The starting design is an antibody Fv that sits on a (S)-ureidoglycine aminohydrolase cupin domain-containing protein from Microbacteriaceae, with its heavy chain (HC) and light chain (LC) both at the interface. All structures here are modeled, and every effect on binding is a prediction rather than a measurement.

Target sequence: MTAVEGLDPVVALAVDVPLDAVQVDDVLDGEPATGTVVLGEFDGREYGVWEITPGAMSDVENDEFFVVVAGAGSVEFLDDEVVVHLVPGSVMTLSAGARTIWTVTQTLRKVWMAT

Starting design: VH: QVQLVQSGAEVKKPGSSVKVSCKASGGIVRNYIFSWVRQAPGQGLEWMGWILPSYGLTNYAQKFQGRVIITADESSNTAYMELNSLKSEDTAVYYCAKDRPIIGFIPDADLDIRFNIWGQGTMVTVSS VL: DIVLTQTPLSLPVSLGDQASISCRSSQSLVGRFAPLGFHWYLQKPGQSPKLLIYKGRIRRSGVPDRFSGSGSGTDFTLKISRVEAEDLGVYFCSQGFQYPPITFGAGTKLELK

In silico complex, binder last:
Amino acid sequence: MTAVEGLDPVVALAVDVPLDAVQVDDVLDGEPATGTVVLGEFDGREYGVWEITPGAMSDVENDEFFVVVAGAGSVEFLDDEVVVHLVPGSVMTLSAGARTIWTVTQTLRKVWMAT
Amino acid sequence: QVQLVQSGAEVKKPGSSVKVSCKASGGIVRNYIFSWVRQAPGQGLEWMGWILPSYGLTNYAQKFQGRVIITADESSNTAYMELNSLKSEDTAVYYCAKDRPIIGFIPDADLDIRFNIWGQGTMVTVSS
Amino acid sequence: DIVLTQTPLSLPVSLGDQASISCRSSQSLVGRFAPLGFHWYLQKPGQSPKLLIYKGRIRRSGVPDRFSGSGSGTDFTLKISRVEAEDLGVYFCSQGFQYPPITFGAGTKLELK
Repeated sequence: MTAVEGLDPVVALAVDVPLDAVQVDDVLDGEPATGTVVLGEFDGREYGVWEITPGAMSDVENDEFFVVVAGAGSVEFLDDEVVVHLVPGSVMTLSAGARTIWTVTQTLRKVWMAT
Repeated sequence: QVQLVQSGAEVKKPGSSVKVSCKASGGIVRNYIFSWVRQAPGQGLEWMGWILPSYGLTNYAQKFQGRVIITADESSNTAYMELNSLKSEDTAVYYCAKDRPIIGFIPDADLDIRFNIWGQGTMVTVSS
Repeated sequence: DIVLTQTPLSLPVSLGDQASISCRSSQSLVGRFAPLGFHWYLQKPGQSPKLLIYKGRIRRSGVPDRFSGSGSGTDFTLKISRVEAEDLGVYFCSQGFQYPPITFGAGTKLELK
């Protein structure tokens, strides 16, 4: 293996993501836990990996786009009254201030970039 | 915002059929679960079934299986409920109702269903 | 079929009273996230039902904060902290998770004494 500085890919599924229990006021069901790891910056924009374990939680989003790389669940946008089912390969954006509910059936991991 | 406008009241004889329409304004029928719920005079609410037009899927309460047909016409943004072999106990107000949009519907997903927007109701009276 | 039992069936109140309405499933629900399938509707006289609270406790946009939902498992409660005239009507709970069929409680009529 030859590592060249700046040319070593990160395997998103292999990243160790330390998890913390979701704050009790944000839990709607189960015992979800979340965590994030910042992997780097591109053109002034952070990118990283985020993970959530099974359960349901409420959240308020930041501007980002993401790609789901593992797991299953849905995100419901409360103000838009829309639910989106997520599978590996799902790509979408989140807008700052969006109120959401994540309902996770299989530990879900996404690669995200701040926008 | 989506509004649901239903067809007018109907008086029917036993053994006949009724077809109630539910036109959605301000939205595209294809992306919503549309349910039909009825309420007999002085009674509670009874769910009959739903349609998800984007997947061509229907789901019926077993009580109505074989008598109810729920359809949608995407070109006119209209859902329909047809109830056959009418009996006097079918006298009720029939409501259409829609859920929120469901993007990327997965049949085996654990999804709660609710009725975000209701039509005004259509009275169907079955009498001889 | 999941049977939902509401109590009371009739709730006489004075304006300004606190009101509390219960909804109980007669048997345990099957499935992950089943408690998120409980919703509350208000039907005012001569009107269609309207969604008030979904997923057991979330107020729909435009619903006053005097309405609150709570509960878990098979037992859910709707509370109105100070009843106003526009709150009168029939309240229905529903479960929309274990279907077919989707089911409703029989209703609770909130009415003036």

Numbering runs sequentially along each chain, not by an antibody scheme. Binder residues carry HC or LC, and unprefixed residues belong to the target.

CDR-H3 lies along the target strand from E81 to H85. HC P101 and HC I103 pair with its backbone, while HC I103 also packs against V82 and V84. HC R100, HC R114 and LC K55 form salt bridges with E76, and LC R60 forms one with E81. In CDR-L1, LC F33 rests on D29, G55, A56, T103 and V104, while CDR-L2 reaches V27, L28 and I101.

HC N116K is predicted to make the binder bind the target far worse. The CDR-H3 asparagine only grazes E81, and with lysine there the complex has no reliable pose. A positive charge might seem to suit a nearby glutamate, so the contacts do not explain the loss.

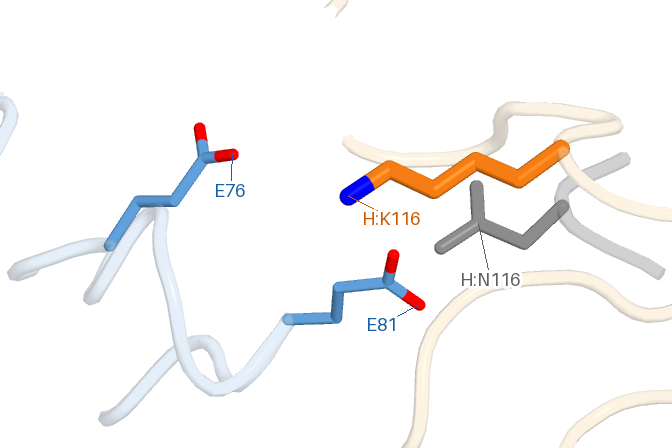
HC N116K near target E76 and E81, with the old side chain gray, the new one orange and target residues blue. These views use one predicted model apiece and draw its polar contacts as dashes; the text follows the consensus of the predictions, so the two can differ.

With HC N116D, LC F33Y and LC I58L together, the predicted hold on the target loosens sharply. The original residues lie by E81, on the patch around A56 and T103, and against I101, respectively. The variant cannot be placed with confidence. An aspartate near E81 could be repelled, but the three effects cannot be separated.

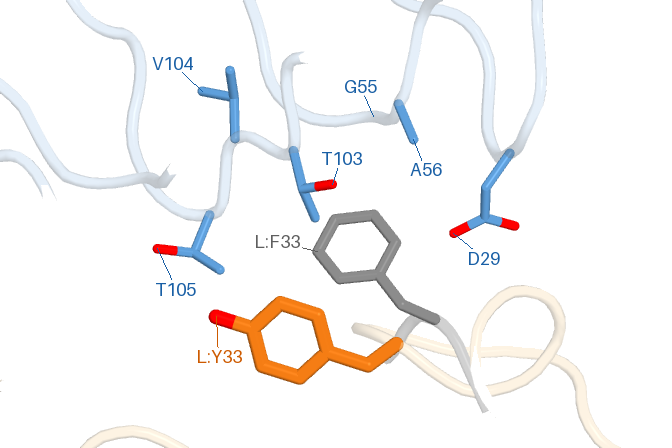
LC F33Y with target D29, G55, A56 and T103 to T105.

In silico, the HC R100E variant's affinity falls far below that of the starting design, still the best so far. The arginine pairs with E76 and lies across E81, V82 and V83, whereas the glutamate yields no dependable pose. Reversing the charge probably turns attraction into repulsion between two target acids.

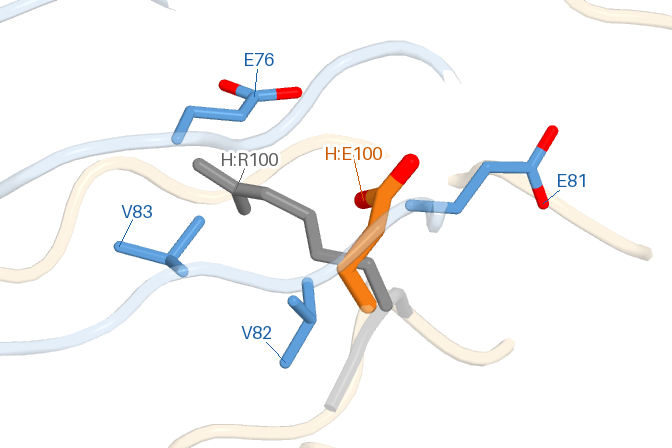
HC R100E with target E76, E81, V82 and V83.

Between the best design so far and the HC F105Y variant, neither is the better predicted binder. Both rings merely brush H85 from CDR-H3, and the added hydroxyl finds no target partner. The phenylalanine stays.

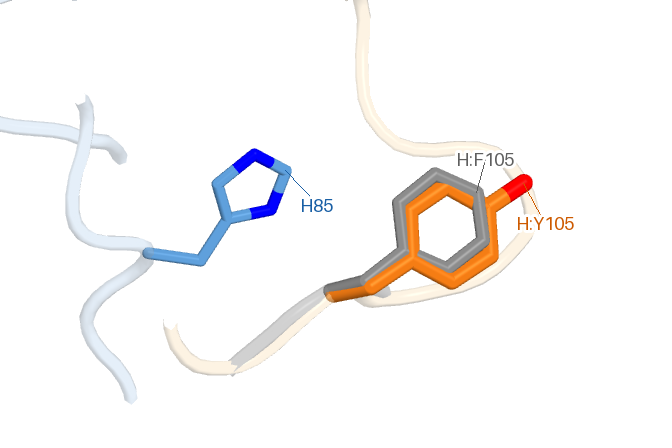
HC F105Y beside target H85.

HC I103A makes the binder bind worse in the model. Alanine keeps the backbone hydrogen bonds to V83 and H85 but no longer reaches V82 or V84. Losing that hydrophobic cover is the likely cost, and a new contact between HC F105 and V87 does not make up for it.

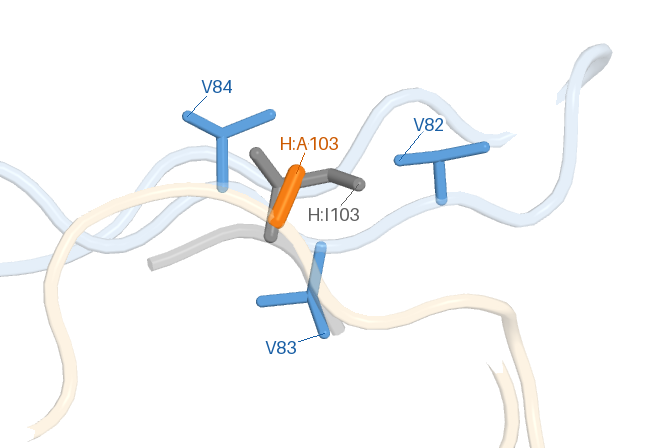
HC I103A with target V82, V83 and V84.

With HC P101Q, the computed hold tightens greatly, and this variant becomes the best design so far. Glutamine keeps the packing on V82 and the backbone bond to V83, and adds a backbone bond to E81, although HC R100 slips off V82 and V83. Proline has no amide hydrogen to donate, so replacing it probably lets the loop pair further along the target strand.

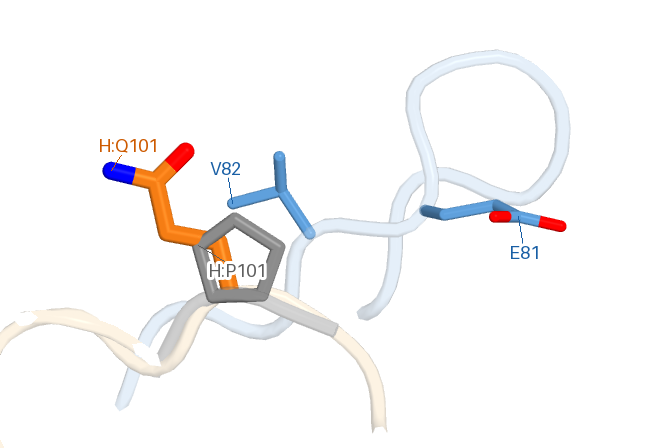
HC P101Q with target E81 and V82.

The HC D110P variant's modeled affinity improves over the best design so far, and the proline is carried forward alongside HC Q101. The aspartate has no lasting target contact, whereas proline packs against T105. HC R100 also regains V83, and HC I106 gains a backbone hydrogen bond to H85. The ring may help both by filling space and by stiffening CDR-H3.

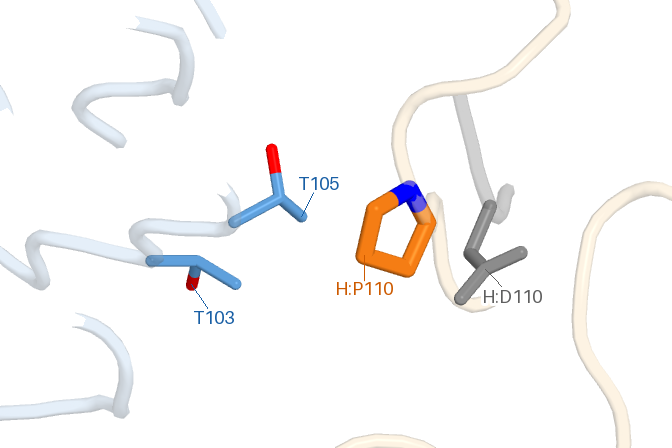
HC D110P with target T103 and T105.

Set the variant with HC I103V, HC I106V and LC F33Y against the best design so far, and neither is predicted to bind better. HC V103 keeps V84 but loses V82, and HC V106 keeps H85 but loses V87, with their backbone bonds intact. LC Y33 gives up packing on D29, G55 and A56 while gaining a hydrogen bond to the V104 backbone. These changes may offset one another or each be small, and none is kept.

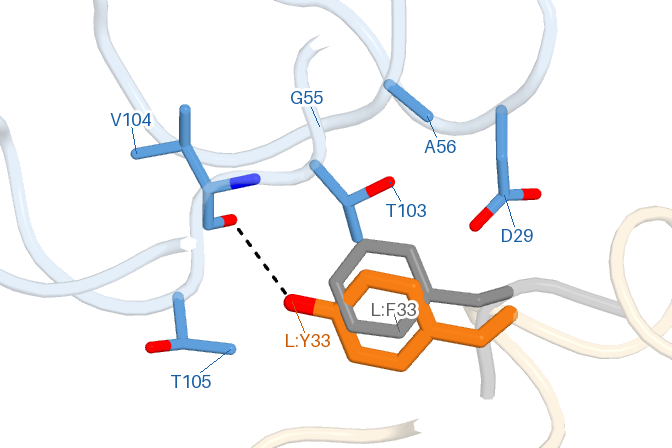
LC F33Y with target D29, G55, A56 and T103 to T105.

LC A34G makes no real difference to predicted binding. Either residue only skims D29 from CDR-L1, so the methyl group seems dispensable. LC G31 picks up a backbone hydrogen bond to D29 with no evident benefit, and the alanine stays.

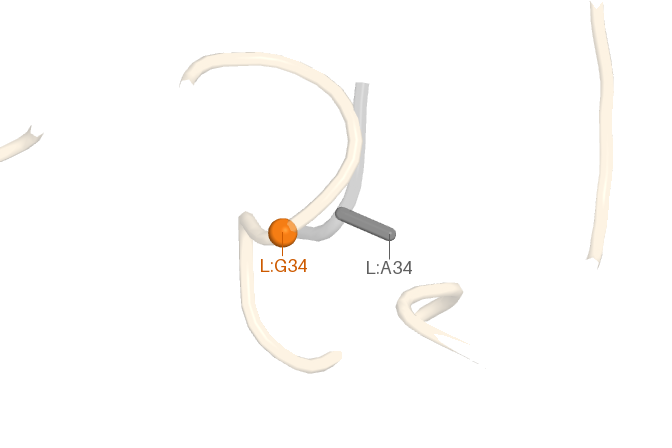
LC A34G, with no target residue close enough to be drawn.

With HC I106V alone, the modeled hold is essentially unchanged. Valine retains both the backbone bond and the packing at H85 but falls short of V87, which suggests that this outer contact adds little. The isoleucine is retained.

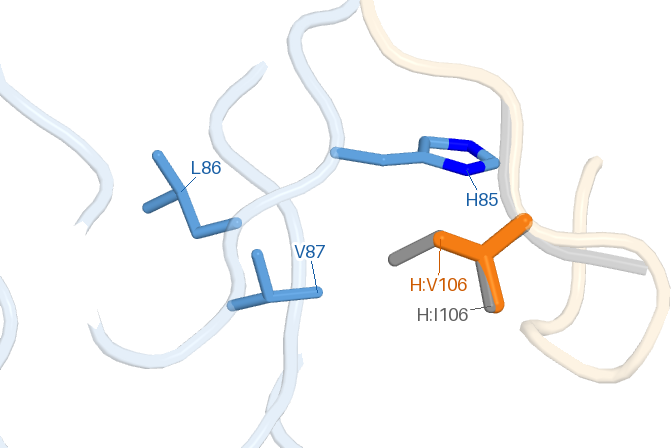
HC I106V with target H85, L86 and V87.

In silico, affinity declines for the variant carrying HC I103Y, HC L111K and LC F33L. The tyrosine preserves the isoleucine's contacts, but the lysine abandons the leucine's packing on V83, and LC L33 loses G55, A56 and T105. HC I106 also loses its bond to H85, and HC P110 leaves T105. Thinner hydrophobic packing is a plausible cause, though no single replacement can be blamed.

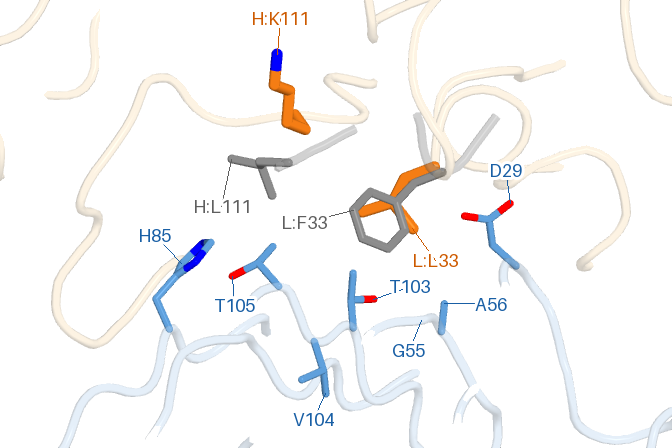
LC F33L and HC L111K with target D29, G55, A56, H85 and T103 to T105.

Against a variant with HC P110R, LC A34G and LC R57D, the best design so far is by far the better predicted binder. HC R110 loses the proline's contact with T105. LC D57 gives up the arginine's hydrogen bonds to the D25 and V27 backbone and its packing on L28, and it brings negative charge toward an acidic stretch. Since LC A34G is neutral alone, suspicion falls on the other two.

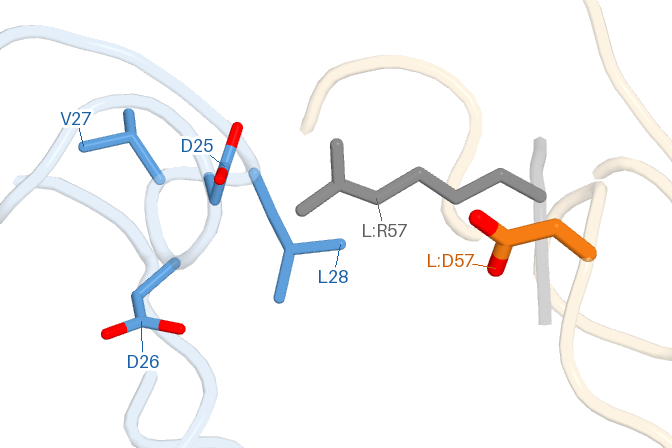
LC R57D with target D25, D26, V27 and L28.

HC F105V is predicted to make the binder bind worse. Like the phenylalanine, valine makes only glancing contact, here with H85 and V87. The losses appear elsewhere: HC R100 leaves V83, HC I106 loses its bond to H85, and HC P110 leaves T105. Because tyrosine is tolerated, an aromatic ring here may support the shape of the loop.

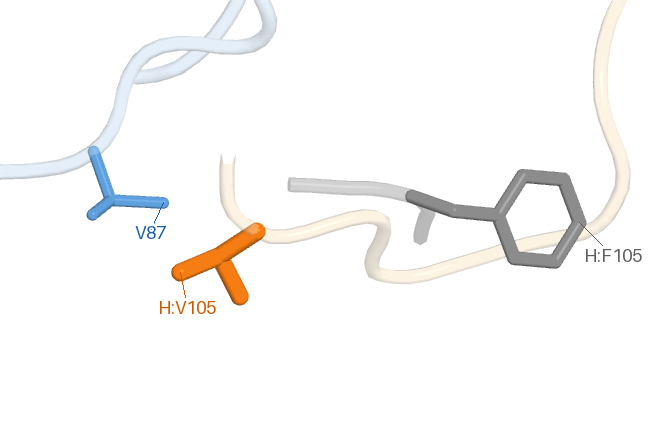
HC F105V near target V87, with the old binder laid onto the new pose.

With HC A109I, LC P35I and LC R60Y, the predicted hold tightens, and all three pass into the new best design so far. Where alanine hardly reaches H85, HC I109 packs on both G73 and H85, and HC I102 and HC F105 also settle against that histidine. LC I35 rests on D29 as the proline does. LC Y60 trades a salt bridge with E81 for a hydrogen bond and packing. Fuller enclosure of H85 may explain the gain, but the credit belongs to the set.

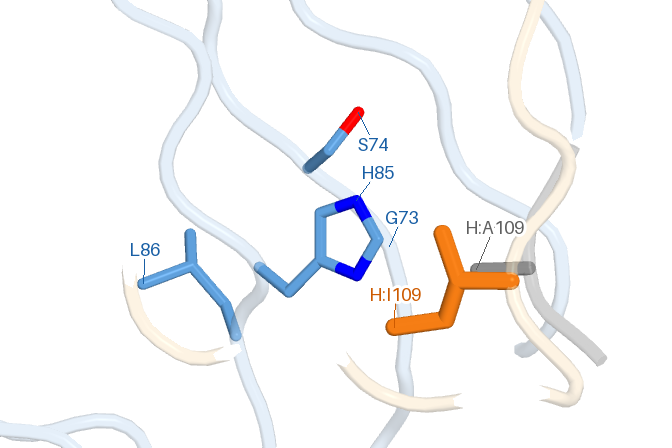
HC A109I with target G73, S74, H85 and L86.

The HC Q101V variant's computed affinity is on par with the best design so far, so glutamine stays. Valine keeps both backbone bonds, to E81 and V83, and packs on V82, while HC I106 loses its packing on H85. That such different side chains perform alike supports the idea that the backbone amide is what matters here.

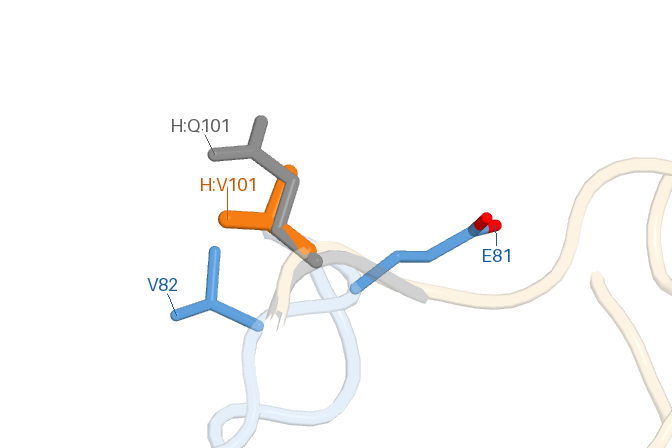
HC Q101V with target E81 and V82.

Of the best design so far and a variant with HC G104S, HC F105N and LC R57W, the former is expected to bind far better. Serine gains packing on H85, but asparagine loses the ring's contact there, and HC I102 and HC I106 lose their contacts with it too. Tryptophan lies on L28 without the arginine's hydrogen bonds to D25 and V27. Two anchoring regions weaken together, and their shares of the loss are unknown.

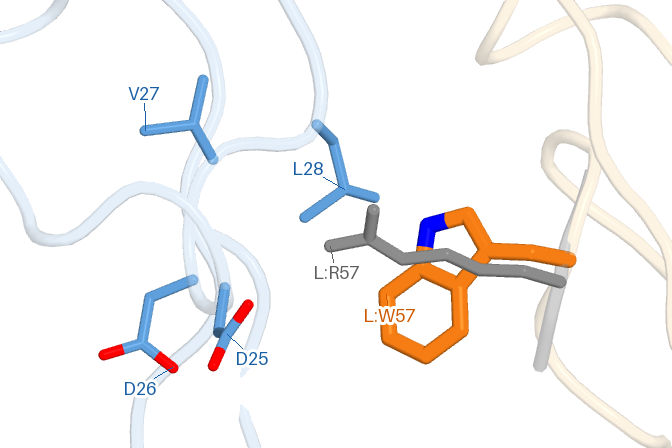
LC R57W with target D25, D26, V27 and L28.

LC L36Y leaves predicted binding about where it was, and it is not adopted. The CDR-L1 tyrosine keeps the leucine's packing on A56 and T103 and adds a hydrogen bond to T103, but gives up L28. LC I35 shifts from D29 to L28, and LC F33 leaves T105, so the result looks like an even exchange of contacts.

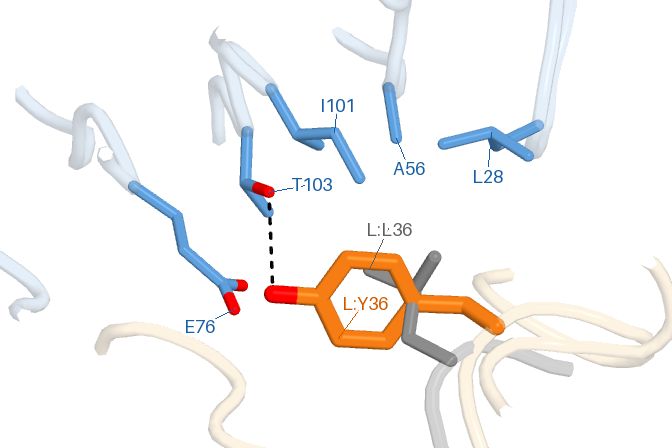
LC L36Y with target L28, A56, E76, I101 and T103.

The best design overall carries HC P101Q, HC A109I, HC D110P, LC P35I and LC R60Y. It is predicted to bind far better than the start, with a confidently modeled interface.

Final design: VH: QVQLVQSGAEVKKPGSSVKVSCKASGGIVRNYIFSWVRQAPGQGLEWMGWILPSYGLTNYAQKFQGRVIITADESSNTAYMELNSLKSEDTAVYYCAKDRQIIGFIPDIPLDIRFNIWGQGTMVTVSS VL: DIVLTQTPLSLPVSLGDQASISCRSSQSLVGRFAILGFHWYLQKPGQSPKLLIYKGRIRYSGVPDRFSGSGSGTDFTLKISRVEAEDLGVYFCSQGFQYPPITFGAGTKLELK

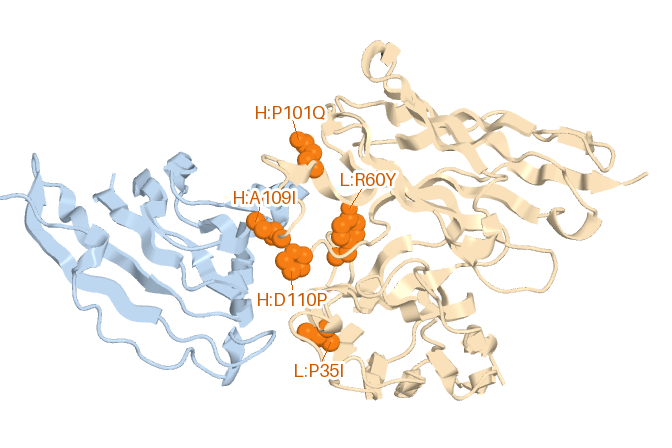
The final complex, with the target pale blue, the binder pale orange and side chains that differ from the start as orange spheres.

The predictions favor, above all, a CDR-H3 that pairs backbone to backbone with the target strand from E81 to H85. That calls for a non-proline residue at HC 101, such as glutamine or valine, and a hydrophobic side chain larger than alanine at HC 103. They also favor an aromatic ring at HC 105, isoleucine or valine at HC 106, and proline at HC 110 against T105. HC I109, LC I35 and LC Y60 are supported only as a group.

Around E76, the models favor positive charge, with direct evidence for HC R100 and further salt bridges from HC R114 and LC K55. HC N116, which hydrogen bonds to E81 in the final design, is best left alone, since even lysine fares badly there. On the light chain, keep large, mainly hydrophobic side chains at LC 33 and LC 36 near T103, and keep LC R57 against the D25 and V27 backbone, although its replacements appear only in combinations. Avoid placing acids against this acidic surface, and avoid replacements that pull CDR-H3 away from H85.